The target is DndE, a DNA sulfur modification protein from Alteromonadales, and the binder is a nanobody. Residues are numbered sequentially along each chain shown.

Target sequence: MLPNSFSLNKTTEDRLKLLKLRTGVAPNVSARLAFFKSIHSGFKATNWGDYVIDGGLRLDKLTWLGSNQLVIETVLKSYYPRIESVTEMQRVWAMHVEHGSASFHNRYDLGDFVSEILK

Starting nanobody: QVKLEESGGGLVQAGGSLRLSCAASGRTDSIILVGWFRQTPGKERELVAAIVWKTGATHYADSVKGRFTISRDNAKSTVYLQMNSLKPEDTAVYYCAAFLLSSLKLYWGPGTQVTVSS

Backbone model:
């Protein structure tokens, strides 16, 4: 499934770090919200073979997924039933985080961010 | 947030079929995933089948693949579990659960008993 520790691409990592400066929300929390926002929209990743994981923030699976590990891994297995590689699974997870966080704005305060996620 | 009501459980002979229904009301626009879980006395709940709400993508436990089918009604907030070729080992309380974007939590129905006699 997902590996024991993993990272995002650099662009997404930087986006979430900037969001933390404005909102106080840690990247592992905002990544989880971005992931589910992406799933809720119906997005499916393609061409993950070329996707590069180049972020420097490497966290344990439990830290990234929190109490939502069962749901996250079930969704990934449902969407990508032919992925057997932990490396490829990490890529599609990161692509969902990138997709879902694309609308996150570094000017949000916490209240604005919470309202945006609940839309 | 969301209210779930299961129906369709009951007693059936081995080899028979049942169809469970799960009707969702409330914040159904926030549903990401609906799953069926089952629990036997003394054991933890186990995931049986799941369907991703937006896309219809499905997942099944190995023990039910080829026998059970999860589906949804596109016009209604209702999910079904068609259970064929039932075995005594399938005897359990079956729970519907929905995972919502608005809370990042699973919401559970009250459960329905399925009993498969040999």
């Amino acid at each position: 499934m997902l590996p024991n520790s993993f990272s995002l691409n650099k662009t997404t990592e930087d986006r979430l770090k900037l969001l933390k400066l404005r909102t106080g929300v840690a990247p592992n929390v905002s990544a989880r919200l971005a992931f589910f926002k992406s799933i809720h929209s119906g997005f499916k990743a393609t061409n993950w073979g070329d996707y590069v994981i180049d972020g420097g923030l490497r966290l344990d699976k439990l830290t990234w997924l929190g109490s939502n590990q069962l749901v996250i891994e079930t969704v990934l297995k449902s969407y990508y039933p032919r992925i057997e590689s932990v490396t490829e699974m990490q890529r599609v997870w990161a692509m969902h985080v990138e997709h879902g966080s694309a609308s996150f704005h570094n000017r949000y305060d916490l209240g604005d961010f919470v309202s945006e996620i609940l839309k | 947030q969301v209210k779930l009501e299961e129906s369709g459980g009951g007693l059936v002979q081995a080899g028979g079929s049942l169809r469970l229904s799960c009707a969702a009301s409330g914040r159904t626009d926030s549903i990401i995933l609906v799953g069926w879980f089952r629990q036997t006395p003394g054991k933890e709940r186990e995931l049986v089948a799941a369907i991703v709400w937006k896309t219809g993508a499905t997942h099944y436990a190995d023990s039910v693949k080829g026998r059970f089918t999860i589906s949804r009604d596109n016009a209604k907030s209702t999910v079904y579990l068609q259970m064929n070729s039932l075995k005594p080992e399938d005897t359990a309380v079956y729970y519907c659960a929905a995972f919502l974007l608005s809370s990042l939590k699973l919401y559970w129905g009250p459960g329905t008993q399925v009993t498969v006699s040999s």

All structures and binding outcomes here come from a structure prediction model; no assay has measured any of them.

The K54R/F99M variant — drop; predicted to bind the target far worse. In the starting design, K54 in CDR2 lies against the target's S41 and G42, while F99 in CDR3 sits among the target's F36, N68 and V71. With both swaps in, the model finds no placement it trusts, so there are no new contacts to read. Methionine gives up the aromatic ring at 99, which may matter next to F36, but this mutant can't separate that from the change at 54.

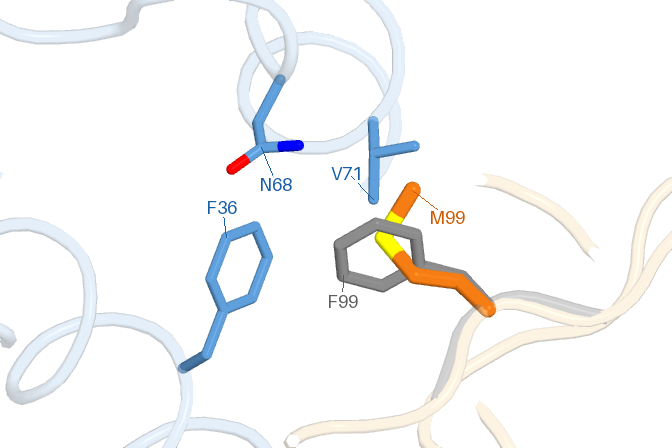
Close-up of F99M, with the old side chain in gray, the new one in orange and the target's F36, N68 and V71 in blue. Throughout, dashed lines are the polar contacts of just the one model drawn; only those that persist from model to model count as bonds in the text.

Grafting R27A/F99Y/L101D onto the best design so far loosens its predicted grip on the target. R27 in CDR1 only grazes the target's L118, and A27 holds nothing steadily. Y99 leaves F36, N68 and V71 for the target's F113 and I117. L101, also in CDR3, starts out against F36 and H40; D101 instead forms a salt bridge and a backbone H-bond with the target's R32. The whole binder sits differently. The new charge pair probably doesn't make up for the apolar contact lost around F36.

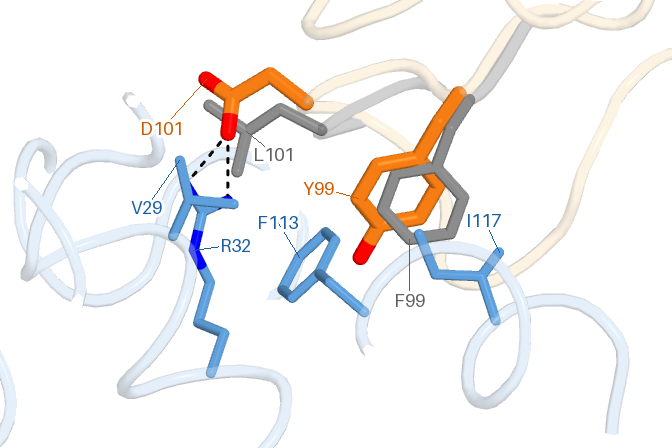
Close-up of L101D and F99Y, with the target's V29, R32, F113 and I117.

The way I see it, S30R/T55V is a predicted gain for binding, and both swaps are carried forward. S30 in CDR1 has only a glancing contact with the target's H40. R30 reaches the end of the target chain, where its side chain H-bonds to the backbone of I117 and K119 and lies against L118. In CDR2, V55 keeps the same neighbors as T55, G42 and Y79. The long, polar arginine offers the clearer explanation, since it adds contacts where serine has almost none, but the two swaps aren't tested apart.

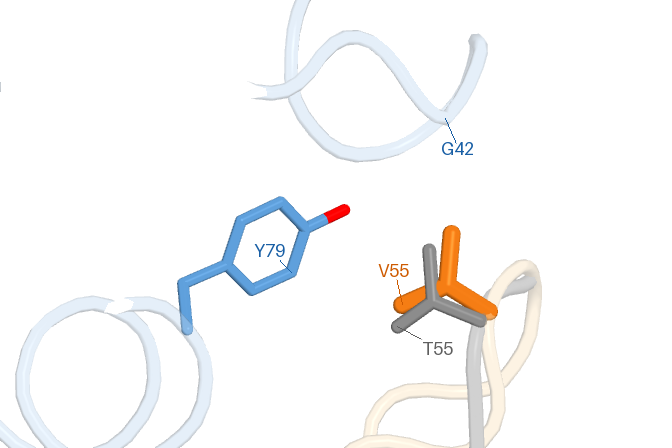
Close-up of T55V, with the target's G42 and Y79.

Binding was evaluated for D29T/L33A/L106P, which hurts it badly in the prediction. D29 in CDR1 holds the target's H40 through a backbone H-bond, L33 nearby makes light contact with T74 and V75, and L106 in CDR3 rests on V71. None of the replacements can be placed reliably. Proline restricts the backbone, so L106P may disturb the CDR3 loop, though any of the three swaps could be responsible.

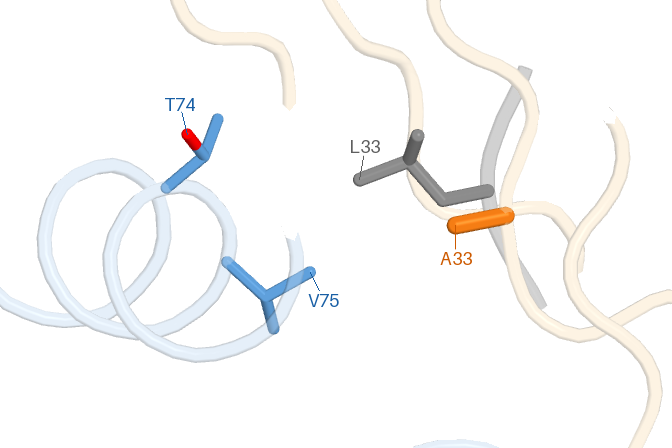
Close-up of L33A, with the target's T74 and V75.

In the I32L/L33I variant, the binder's predicted hold on the target is far weaker. Both positions are in CDR1: I32 sits on the target's F36 and H40, and L33 just reaches T74 and V75. The model gives no dependable position for either new side chain. Leucine and isoleucine are equally apolar and the same size, differing only in where they branch, so the contacts don't really explain so large a loss.

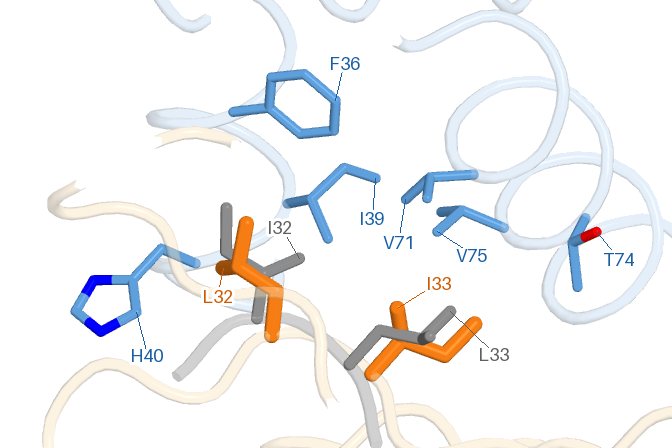
Close-up of I32L and L33I, with the target's F36, I39, H40, V71, T74 and V75.

The I32V/K54N variant — drop; predicted to bind the target worse. V32 still touches the target's H40 and I39 but no longer F36. K54 lies along H40, S41 and G42; N54 swaps that for a side-chain H-bond to the backbone of H40. The binder's L33, unchanged itself, now settles on V75. Both new side chains are shorter than the old ones, so they probably cover less of the target, and the gains elsewhere don't seem to compensate.

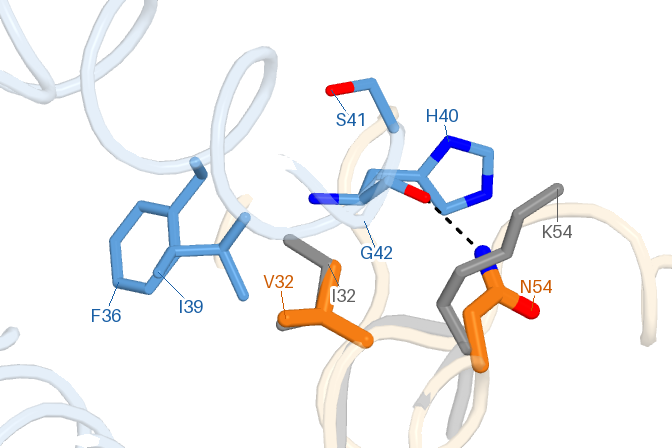
Close-up of I32V and K54N, with the target's F36, I39, H40, S41 and G42.

Grafting D29E/F99V/L104N onto the best design so far greatly loosens its predicted grip on the target. Before the swaps, D29 makes its backbone H-bond to H40, F99 fills the space by F36, N68 and V71, and L104 in CDR3 does two jobs: its side chain sits on the target's L33 and F36 while its backbone H-bonds to N68. Afterwards no trustworthy pose remains. L104N puts a polar side chain where the target offers apolar ones, a plausible part of the problem, but not an isolated one.

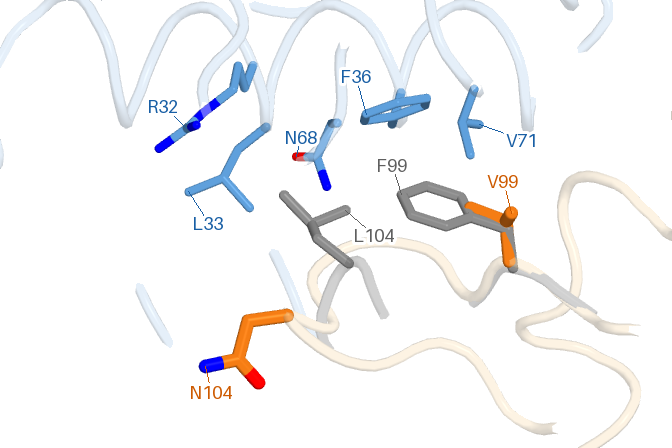
Close-up of L104N and F99V, with the target's R32, L33, F36, N68 and V71.

The way I see it, V52M/F99W/L104N is a large predicted loss for binding. V52 in CDR2 rests on the target's V75 and Y79, and the two CDR3 residues hold the F36 region as before. The model can't place any of the three new side chains with confidence. L104N also appears in the previous mutant, and both results fit a need for an apolar residue at 104. Still, it has company both times, and the larger tryptophan at 99 could also be at fault.

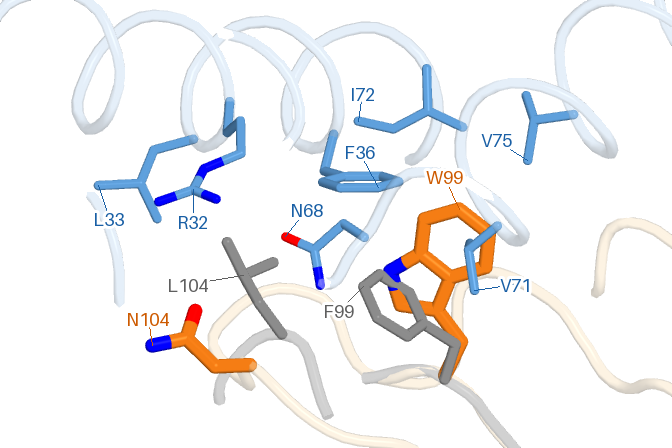
Close-up of F99W and L104N, with the target's R32, L33, F36, N68, V71, I72 and V75.

Binding was evaluated for K54H/L101V, which the model expects to hurt it badly. K54 covers the target's H40, S41 and G42, and L101 sits against F36, K37 and H40. Neither H54 nor V101 gets a reliable position. Each is shorter than the residue it replaces, so lost reach on the H40 side of the site is a reasonable guess. The mutant doesn't show which swap costs more.

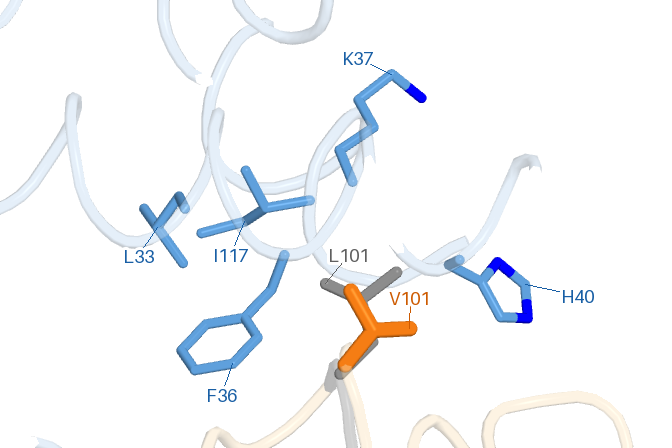
Close-up of L101V, with the target's L33, F36, K37, H40 and I117.

In the V52T/T58A/L106Y variant, the binder's predicted hold on the target is far weaker. The CDR2 swaps change little locally: T52 still rests on the target's V75 and Y79, and A58 grazes S78 just as T58 does. At 106, leucine sits on V71 but tyrosine only skims it. The binder's L33 picks up V71, while its F37 loses L70 and its F99 loses N68. The bulkier tyrosine may fit poorly here and unsettle its neighbors, though the contacts can't prove it.

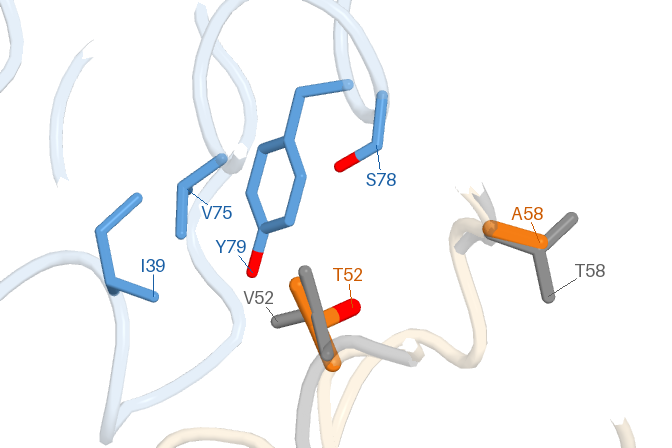
Close-up of V52T and T58A, with the target's I39, V75, S78 and Y79.

The L33W/K54R/V55I variant — keeper; predicted to bind the target better, so all three swaps stay. L33 has only light contact with the target's T74 and V75, whereas W33 packs against V71 and V75 and H-bonds to T74. R54 keeps S41 and G42 and adds side-chain H-bonds to the backbone of H40 and S41. I55 keeps V55's neighbors, G42 and Y79. Tryptophan combines a broad aromatic surface with a polar group, which suits this mixed spot, but credit is shared among the three.

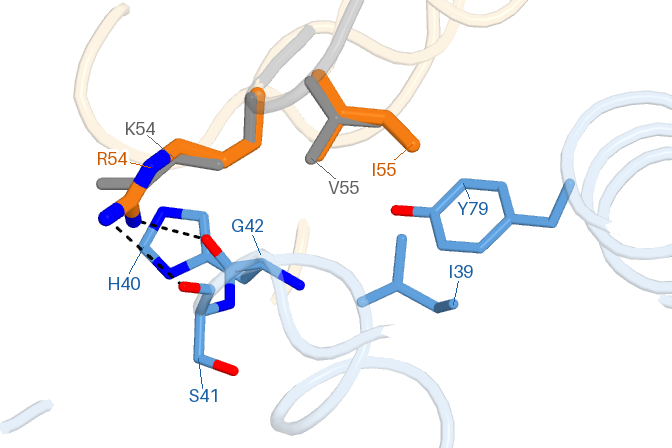
Close-up of K54R and V55I, with the target's I39, H40, S41, G42 and Y79.

Grafting I32L/A57L/L101P onto the best design so far greatly loosens its predicted grip on the target. L32 keeps F36 and I39 but drops H40, and L57 in CDR2 keeps A57's contacts with S78 and Y79. P101 stays on F36 but trades H40 for F113. The pose shifts, and with it go D29's backbone H-bond to H40 and both of R30's H-bonds at the end of the target chain. A rigid proline in CDR3 could contribute to that shift, but the other swaps may too.

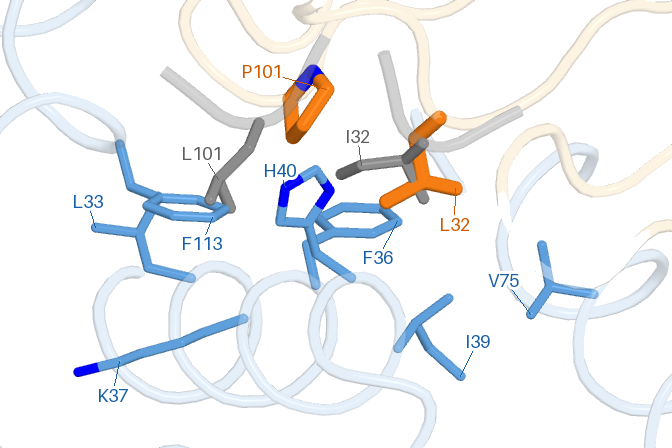
Close-up of I32L and L101P, with the target's L33, F36, K37, I39, H40, V75 and F113.

The way I see it, R54H/L104F is a large predicted loss for binding. R54 H-bonds to the backbone of the target's H40 and S41 and lies over S41 and G42; H54 merely rests on H40. F104 keeps L33, F36 and the backbone H-bond to N68, losing only R32. The binder's A57 also lets go of Y79. Histidine is shorter than arginine, which fits the losses around 54, though F104 may carry a cost the contacts don't show.

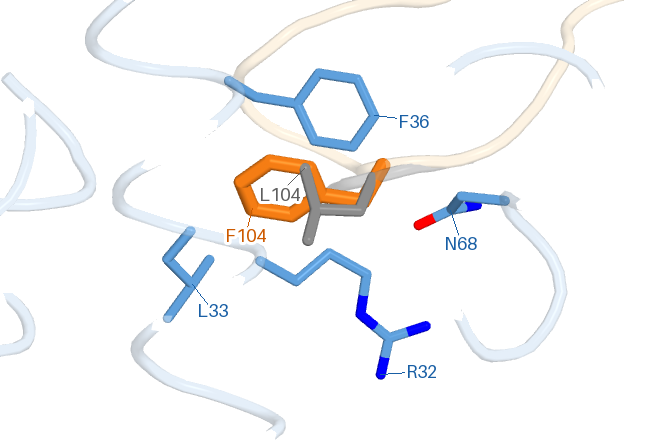
Close-up of L104F, with the target's R32, L33, F36 and N68.

Binding was evaluated for R30D/F99Q, which hurts it badly in the prediction. R30 holds the backbone of the target's I117 and K119, and F99 sits among F36, N68 and V71. With both replaced, the model offers no pose worth trusting. Aspartate is much shorter than arginine and probably can't span the same distance, but the polar glutamine at 99 changes an important contact at the same time.

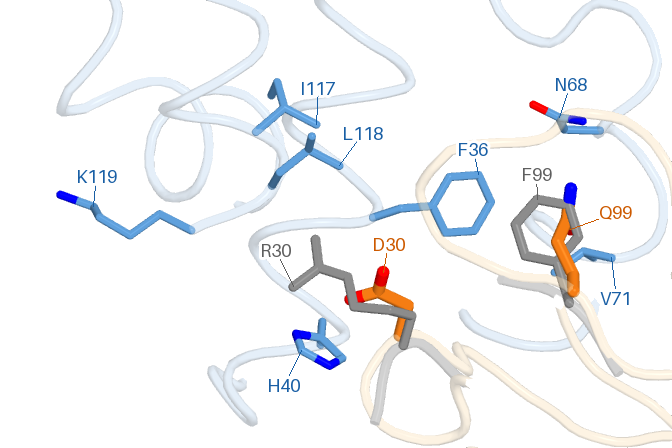
Close-up of R30D and F99Q, with the target's F36, H40, N68, V71, I117, L118 and K119.

In the R30L/F99V/L104V variant, the binder's predicted hold on the target is far weaker. L30 gives up the H-bonds to I117 and K119 and only skims H40. V99 keeps F36 and V71 but loses N68. V104 keeps the backbone H-bond to N68, yet its side chain no longer covers the target's R32, L33 and F36. W33 loses its H-bond to T74 as well. Valine is smaller than either residue it replaces in CDR3, which likely leaves the apolar surface less well covered.

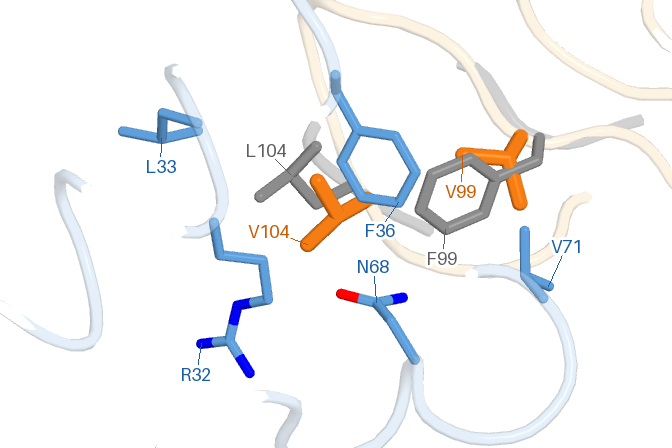
Close-up of L104V and F99V, with the target's R32, L33, F36, N68 and V71.

The W53R/S103D/K105R variant — keeper; predicted to bind the target better, and all three swaps are carried forward. W53 is in CDR2, and S103 and K105 are in CDR3. None has a steady contact with the target, and neither do R53, D103 or R105. The contacts therefore don't explain the gain, and nothing here shows which swap matters.

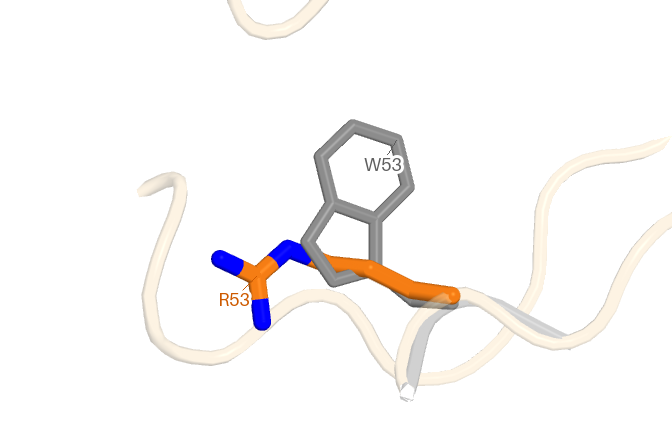
Close-up of W53R, where no target residue is close enough to be drawn.

Grafting R30A/W33I/F99L onto the best design so far greatly loosens its predicted grip on the target. The swaps remove the arginine that holds the backbone of I117 and K119, the tryptophan that packs on V71 and V75 and H-bonds to T74, and the phenylalanine among F36, N68 and V71. No reliable pose is left. All three replacements are smaller and none is aromatic or charged, so a loss is unsurprising, but its shares can't be divided.

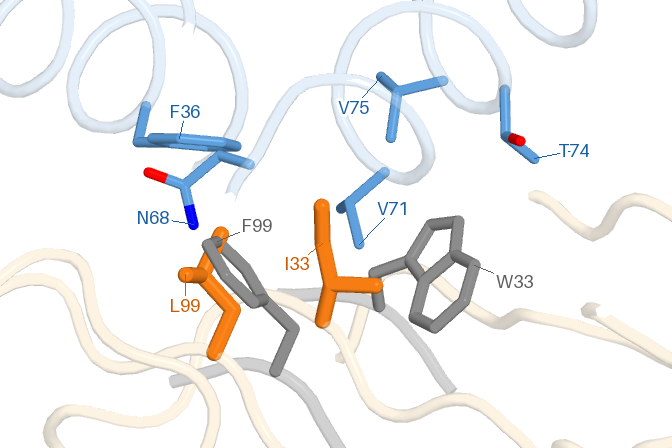
Close-up of W33I and F99L, with the target's F36, N68, V71, T74 and V75.

The way I see it, D29E/L101N/L104I is a large predicted loss for binding. E29 keeps the backbone H-bond to H40. N101 stays on H40 but leaves F36, and I104 is reduced to a light touch on N68, without the backbone H-bond or the contacts with R32, L33 and F36. R30 now H-bonds to the backbone of L118 rather than I117 and K119, and I32 loses I39. Polar asparagine is a poor match for F36, which may explain part of the loss.

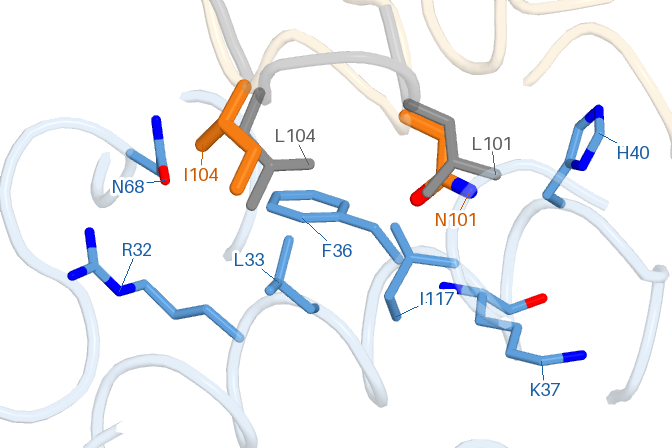
Close-up of L101N and L104I, with the target's R32, L33, F36, K37, H40, N68 and I117.

The best design overall is the one carrying S30R/L33W/W53R/K54R/T55I/S103D/K105R, and it is predicted to bind far better than the starting nanobody.

Final nanobody: QVKLEESGGGLVQAGGSLRLSCAASGRTDRIIWVGWFRQTPGKERELVAAIVRRIGATHYADSVKGRFTISRDNAKSTVYLQMNSLKPEDTAVYYCAAFLLSDLRLYWGPGTQVTVSS

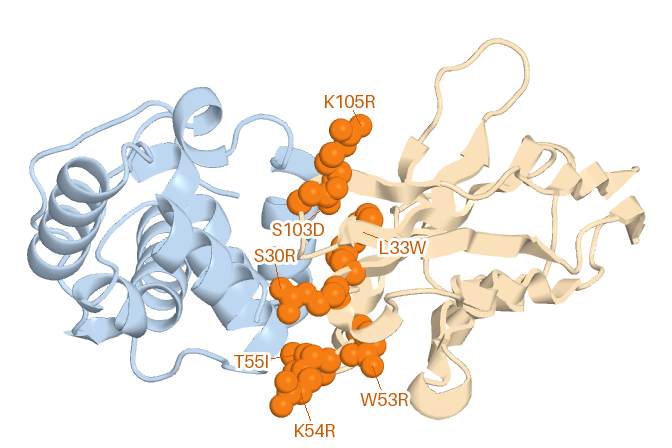
The whole final complex, with the target in pale blue, the binder in pale orange and the side chains that differ from the start as orange spheres.

What this target wants, as far as the predictions go, is an apolar CDR3 flanked by side chains that can reach the target's backbone. F99, L101 and L104 cover the patch around the target's L33, F36 and V71, with L104 also holding N68 through its backbone. The predictions favor keeping phenylalanine at 99 and leucine at 101 and 104. Every replacement tried there loses, whether polar or apolar, though always alongside other swaps. Even F104, which keeps most of the contacts, sits in a losing mutant.

In CDR1, the predictions favor a long arginine at 30 to reach the backbone of I117 and K119; aspartate, leucine and alanine all appear in losing mutants. Isoleucine at 32 is best left alone, as leucine and valine both do so too. Position 33 favors tryptophan, which can pack on V71 and V75 and H-bond to T74. D29 is worth keeping, but E29 can make the same backbone H-bond, so that contact alone doesn't settle the matter.

In CDR2, arginine at 54 suits the backbone of H40 and S41, while the shorter asparagine and histidine do not fare well. K54R does appear in one losing mutant, beside F99M, so it is no guarantee. An apolar valine or isoleucine at 55 goes with improvement, though its contacts with G42 and Y79 barely change. V52 beside V75 and Y79, and A57 beside S78 and Y79, are sensible to leave as they are.

The main things to avoid are polar or undersized side chains facing F36, proline in CDR3, and short residues at 30 and 54. Positions 53, 103 and 105 are a reminder that residues away from the target can matter too: R53, D103 and R105 together bring a predicted gain that the contacts don't explain.